Scientist: The target is an RNA-binding S4 domain protein from Eubacteriales: MAEPIEIQTPFIKLEQLLKLAGAFPTGGGCKEAIQSGQVQVNGAVCLLRGKKLHPGDQVTCGGHIWQVITP

The starting antibody Fv, numbered sequentially along each chain, is: VH: EVQLVESGGGLVQPGGSLRLSCAASGYTLAYHWLHWVRQAPGKGLEWIGGIRSSAGSTIFSPKFKGRFTISADTSKNTAYLQMNSLRAEDTAVYYCARLAGFLSLGYWGQGTLVTVSS VL: DIQMTQSPSSLSASVGDRVTITCRASSSLDDNVLHWYQQKPGKAPKLLIYSASTLQSGVPSRFSGSRSGTDFTLTISSLQPEDFATYYCQQSDKGTTFGQGTKVEIK

All the structures and effects on binding here come from a prediction model, and none from laboratory measurement.

Compared with the starting design as our baseline, does heavy L99->R improve predicted binding?

Colleague: No, predicted binding declines sharply. Heavy L99, in CDR-H3, only grazes target G22, and with arginine the model cannot place the antibody reliably. A long, positively charged side chain may be hard to accommodate beside that target loop. We keep leucine.

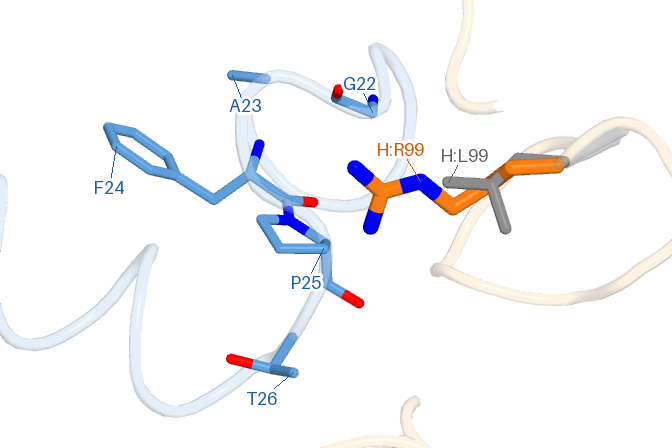
Heavy L99->R overlaid on the baseline pose near target G22 to T26, with the old side chain gray, the new one orange and target residues blue. Each close-up shows one of several predicted models, with close polar atoms joined by dashes; the discussion ignores those that don't recur across predictions.

Scientist: In what direction, if any, does heavy I59->F move binding?

Colleague: Predicted binding stays about where it is. Heavy I59, in CDR-H2, rests against target P25. Phenylalanine keeps that contact and also reaches T26, but the larger hydrophobic surface brings no evident benefit, so the baseline stands.

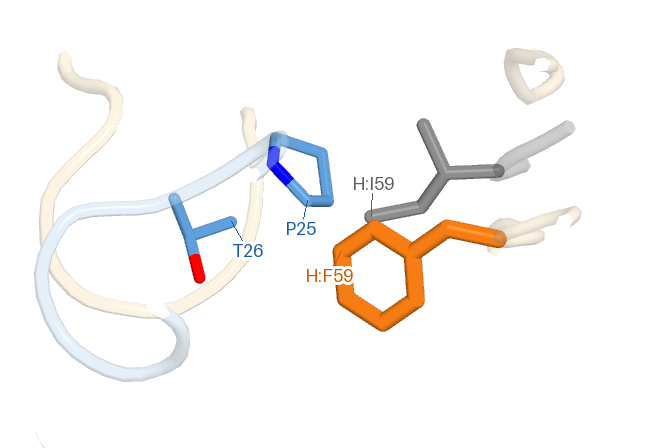
Heavy I59->F beside target P25 and T26.

Scientist: Should heavy I59->D be considered a downgrade from the baseline?

Colleague: No, it is predicted to be a lateral move. Aspartate still lies against target P25, and heavy L103 now touches that proline too. Since branched, aromatic and acidic side chains fare alike, heavy 59 seems to be a tolerant position. Isoleucine stays.

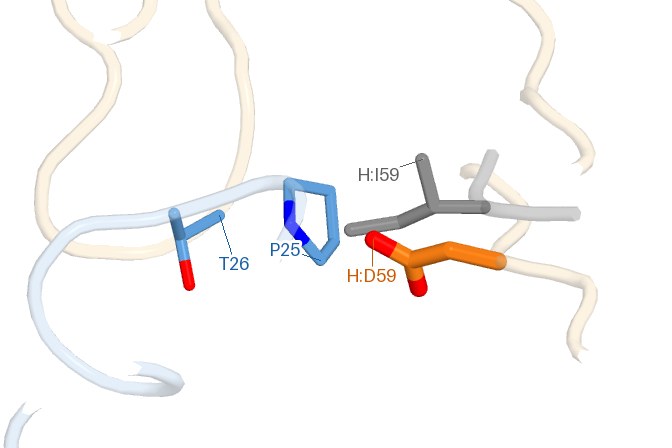
Heavy I59->D with target P25 and T26.

Scientist: How is binding affected by light V33->D?

Colleague: Very positively, in the prediction. Light V33, in CDR-L1, makes nonpolar contact with K19 on a target helix. Aspartate is similar in size but forms a salt bridge with that lysine, which light D31 already engages. Meeting the lysine's positive charge probably accounts for the gain. This variant becomes the baseline.

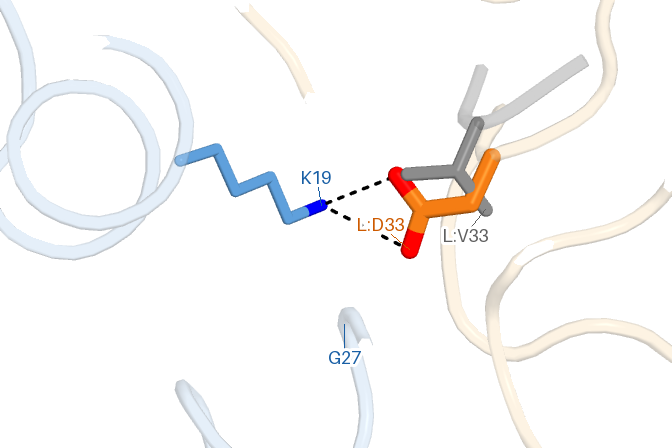
Light V33->D near target K19 and G27.

Scientist: Against that new baseline, does heavy L103->R improve binding?

Colleague: No, computed binding falls steeply. Heavy L103, in CDR-H3, nestles against target K19 and T26, whereas the arginine variant has no dependable docking arrangement. Leucine suits the hydrocarbon portions of those residues, and arginine would probably crowd them while bringing a positive charge close to the lysine. Leucine remains.

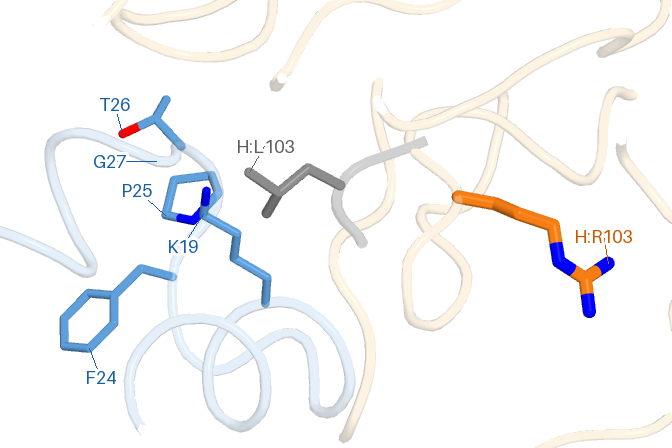
Heavy L103->R superimposed on the baseline pose, with target K19 and F24 to G27.

Scientist: Which way, if at all, does light D93->E move binding?

Colleague: Downward, according to the model. Light D93, in CDR-L3, hydrogen-bonds to the backbone of target G28 through both its own backbone and its side chain. Glutamate keeps the backbone link and adds one from its backbone to target T26, but loses the side-chain bond.

Other contacts shift too. Heavy R52 leaves the backbone of target A23 for a salt bridge with target E3, and light D31 replaces light D30 as the partner of target R49. The longer side chain may fit less well at the start of the target helix containing G28. We keep aspartate.

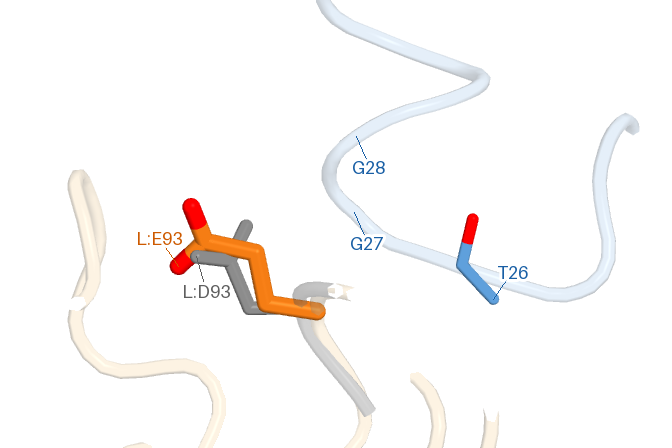
Light D93->E alongside target T26, G27 and G28.

Scientist: Is heavy L99->Q a downgrade?

Colleague: No, it is a predicted upgrade. In the current baseline, heavy L99 only brushes target F24 and P25. Glutamine forms a hydrogen bond with the backbone of F24. A neutral amide can apparently satisfy a polar group on this loop that leucine cannot, without the length and charge of arginine. The baseline now carries heavy Q99 along with light D33.

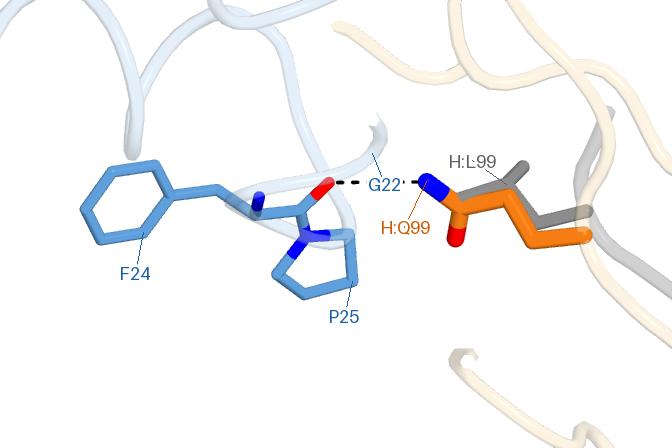
Heavy L99->Q next to target G22, F24 and P25.

Scientist: What does light D93->G do to binding?

Colleague: It has a strongly negative predicted effect. The backbone hydrogen bond from light D93 to target G28 disappears, and the antibody docks differently, with the glycine just skimming target K19. Glycine can make backbone bonds, so the problem may be added loop flexibility or the missing carboxylate. The mutation is dropped.

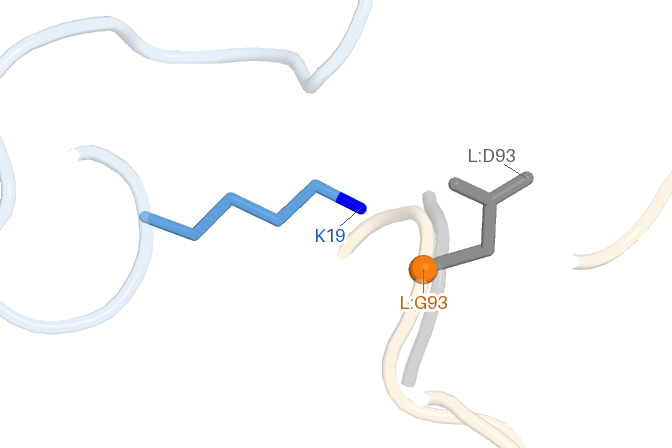
Light D93->G near target K19, with the baseline antibody overlaid on the variant's pose.

Scientist: Does light D93->A give better binding than the baseline?

Colleague: No, binding is predicted to be much weaker. Where aspartate supports the backbone link to target G28, alanine leaves the model unsure how the proteins meet. Alanine is less flexible than glycine, so flexibility alone is an unlikely explanation. Together with the glutamate result, this suggests that both aspartate's carboxylate and its short reach matter, although this baseline shows only a backbone contact there. Light D93 stays.

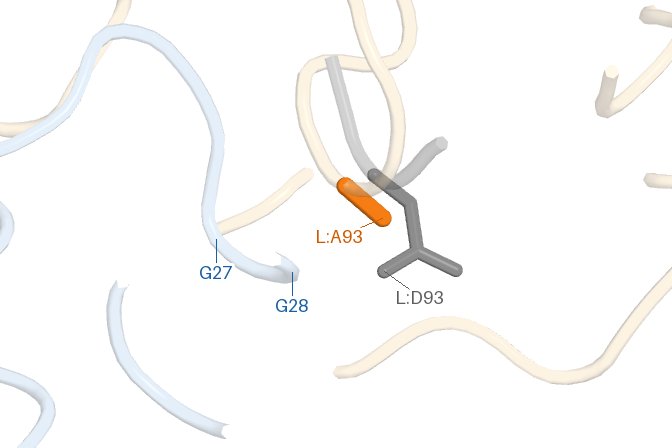
Light D93->A with target G27 and G28.

Scientist: In what direction does light D33->S take binding?

Colleague: A long way down, in the prediction. Serine still hydrogen-bonds to target K19, but the salt bridge is gone. Both valine and serine do much worse than aspartate here, which points to the negative charge as the useful feature. We retain light D33.

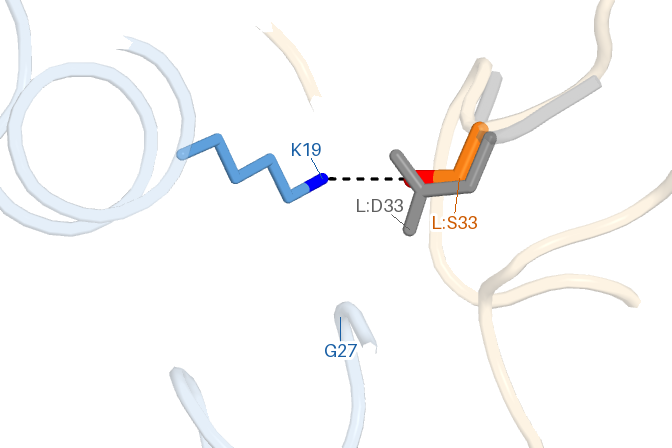
Light D33->S beside target K19 and G27.

Scientist: Should we count heavy G101->D as a downgrade?

Colleague: Yes, the model predicts a large one. Heavy G101, in CDR-H3, lightly touches target K19 and L20. Aspartate finds no consistent partner on the target, and light D30 loses its salt bridges with target K31 and R49. Glycine may be needed for the close approach or for the loop's shape, so an acid near K19 is not automatically helpful. The baseline is unchanged.

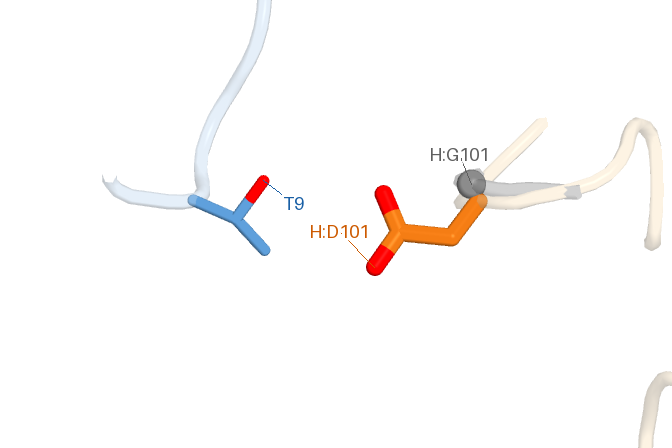
Heavy G101->D and target T9, with the baseline antibody superimposed on the variant's pose.

Scientist: How does binding respond to light S92->G?

Colleague: Negatively, as modelled. Light S92, in CDR-L3, makes a backbone-to-backbone hydrogen bond with target G27, and glycine makes the same bond. The contacts therefore don't explain the decline, though serine may help hold the loop in shape. It stays in the baseline.

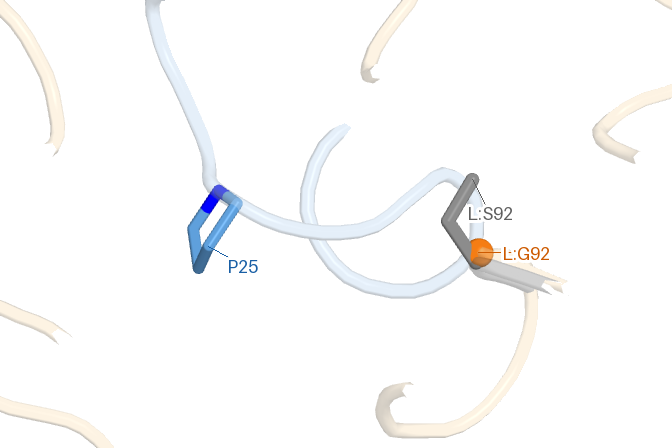
Light S92->G near target P25.

Scientist: Is binding improved with heavy W33->Y?

Colleague: No, predicted binding is on a par with the baseline. Heavy W33, in CDR-H1, lies against target F24 and P25, and tyrosine covers the same residues. Either aromatic ring seems to give this hydrophobic part of the loop a suitable surface. With nothing gained, we keep tryptophan.

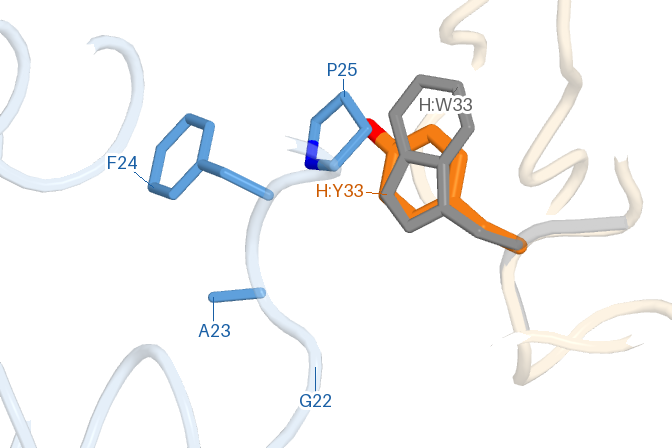
Heavy W33->Y with target G22, A23, F24 and P25.

Scientist: Where does heavy L103->K move binding, if anywhere?

Colleague: Far downward, the model predicts. Leucine's contacts with target K19 and T26 give way to a complex that cannot be placed with any certainty. Lysine is slimmer than arginine yet fares similarly, consistent with a positive charge being unwelcome here, with the loss of leucine's nonpolar fit, or with both. We stay with leucine.

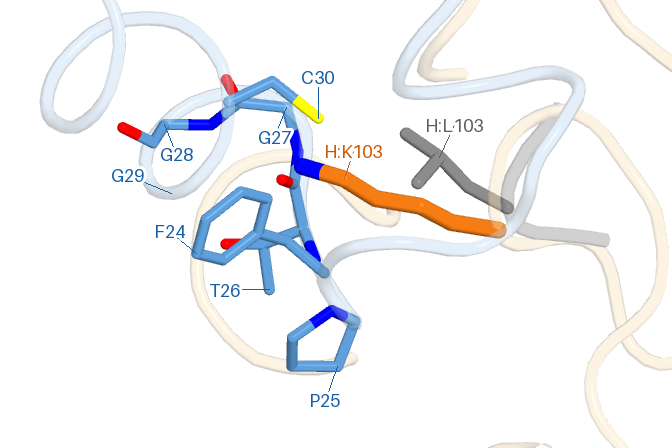
Heavy L103->K laid over the baseline pose, with target F24 through C30.

Scientist: Would light D30->E be a step down from the baseline?

Colleague: No, essentially a sideways step in predicted binding. Light D30, in CDR-L1, forms salt bridges with target K31 and R49 while sitting close to the like-charged target E15. Glutamate keeps the bridges, rests against K31 and is no longer close to E15. That looks tidier but yields no clear gain, perhaps because these flexible basic partners can reach either acid. Aspartate is retained.

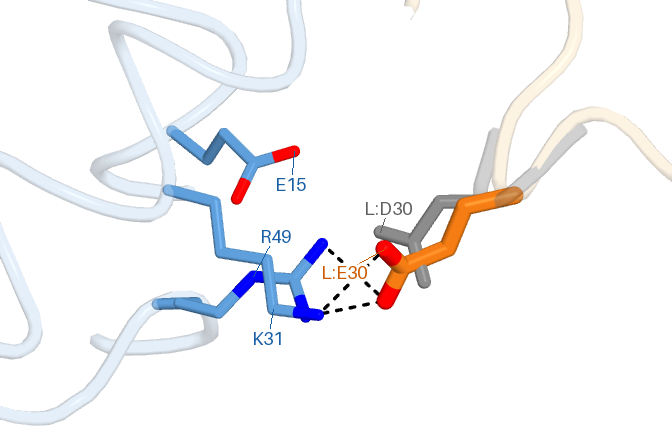
Light D30->E among target E15, K31 and R49.

Scientist: What effect does heavy L103->N have on binding?

Colleague: A strongly negative one, in the prediction. Asparagine still touches target T26 and adds a hydrogen bond to the backbone of F24, but it loses leucine's contact with K19. The light chain's contacts change as well: light D30 trades target K31 for K19, light D31 loses its hydrogen bond to target Q16, and light D93 gains a side-chain bond to the backbone of target G28.

Asparagine is neutral, so charge cannot explain all the losses at heavy 103. The likely common cause is removing a hydrophobic side chain from between target K19 and T26. Leucine stays.

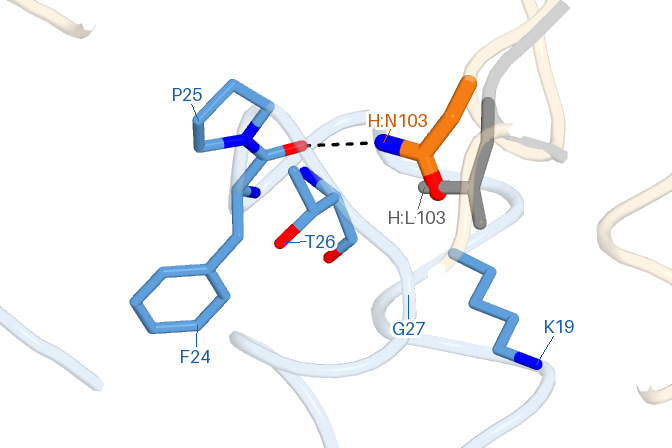
Heavy L103->N with target K19 and F24 to G27.

Scientist: Does light S92->Q bind better than the baseline?

Colleague: No, expected binding drops substantially. Glutamine preserves serine's backbone bond with target G27 and adds a hydrogen bond to the backbone of P25. Heavy W33 also gains one to the backbone of target G22. However, heavy Q99 loses its bond to target F24, and the salt bridge with target R49 passes from light D30 to light D31.

The larger side chain may disturb how its neighbors sit on the target. Since glycine also does worse, serine seems to offer a useful intermediate size, and we keep it.

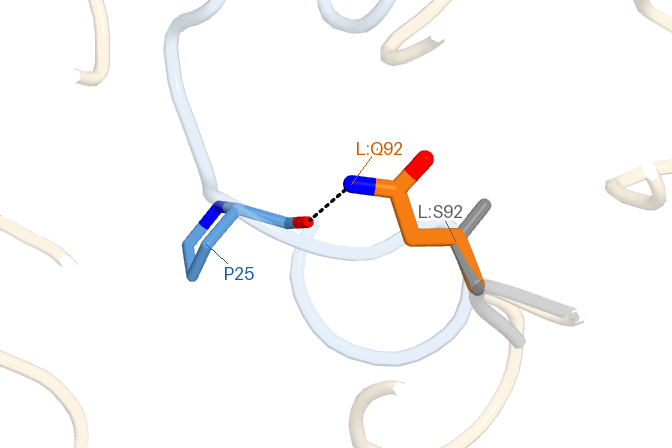
Light S92->Q beside target P25.

Scientist: In which direction, if any, does heavy F102->K shift binding?

Colleague: Predicted binding goes down. Heavy F102, in CDR-H3, lies across target Q16, K19 and L20 and makes a backbone-to-backbone hydrogen bond with K19. Lysine keeps that bond, still touches K19 and L20, and hydrogen-bonds to Q16. Its narrow chain probably covers this helix face less well than an aromatic ring, and it adds positive charge near K19. Phenylalanine remains.

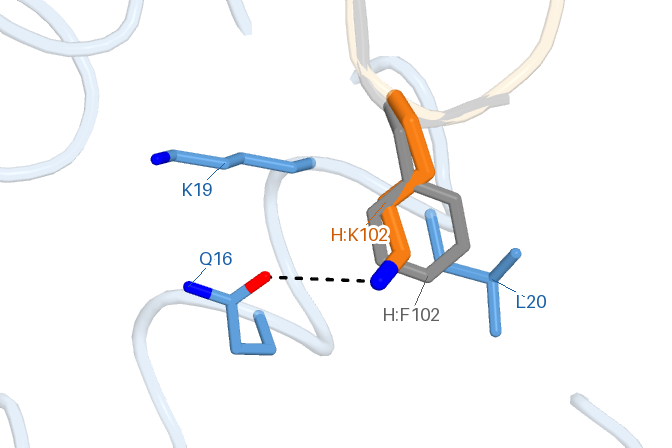
Heavy F102->K against target Q16, K19 and L20.

Scientist: Which design comes out best overall?

Colleague: The one with light V33->D + heavy L99->Q. It is predicted to bind far better than the starting design, and its interface is modelled with confidence. Its sequence is: VH: EVQLVESGGGLVQPGGSLRLSCAASGYTLAYHWLHWVRQAPGKGLEWIGGIRSSAGSTIFSPKFKGRFTISADTSKNTAYLQMNSLRAEDTAVYYCARQAGFLSLGYWGQGTLVTVSS VL: DIQMTQSPSSLSASVGDRVTITCRASSSLDDNDLHWYQQKPGKAPKLLIYSASTLQSGVPSRFSGSRSGTDFTLTISSLQPEDFATYYCQQSDKGTTFGQGTKVEIK

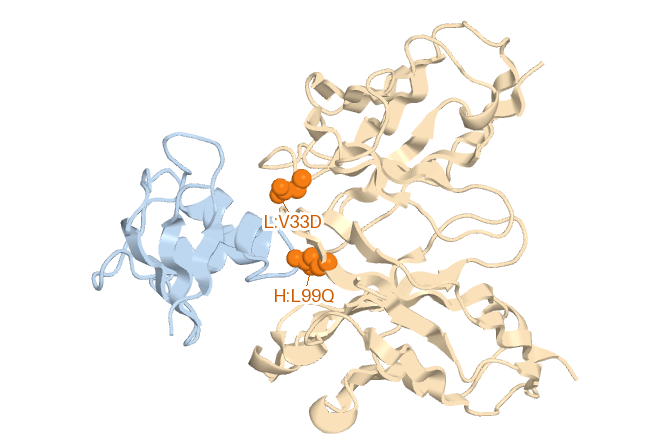
The whole final complex, with the target pale blue, the antibody pale orange and the side chains that differ from the start as orange spheres.

Scientist: What does this target want from a binder?

Colleague: The predictions favor meeting target K19 with both charge and nonpolar contact. Aspartate at light 33 pairs with it alongside light D31, while heavy F102 and L103 supply hydrophobic surface against it and the nearby target L20 and T26. Glycine at heavy 101 is preferred to aspartate.

Along the target's F24 and P25 loop, they favor neutral glutamine at heavy 99 to bond with the backbone, and an aromatic at heavy 33, either tryptophan or tyrosine. At target G27 and G28, light S92 and D93 make backbone bonds, and both smaller and larger replacements do worse. There is more freedom at light 30, where either acid pairs with target K31 and R49, and at heavy 59.

The predictions argue against positive side chains at heavy 99, 102 and 103, against removing the charge at light 33, and against giving up hydrophobic fit for an extra hydrogen bond. The new polar contacts that help here replace a light touch or meet an opposite charge.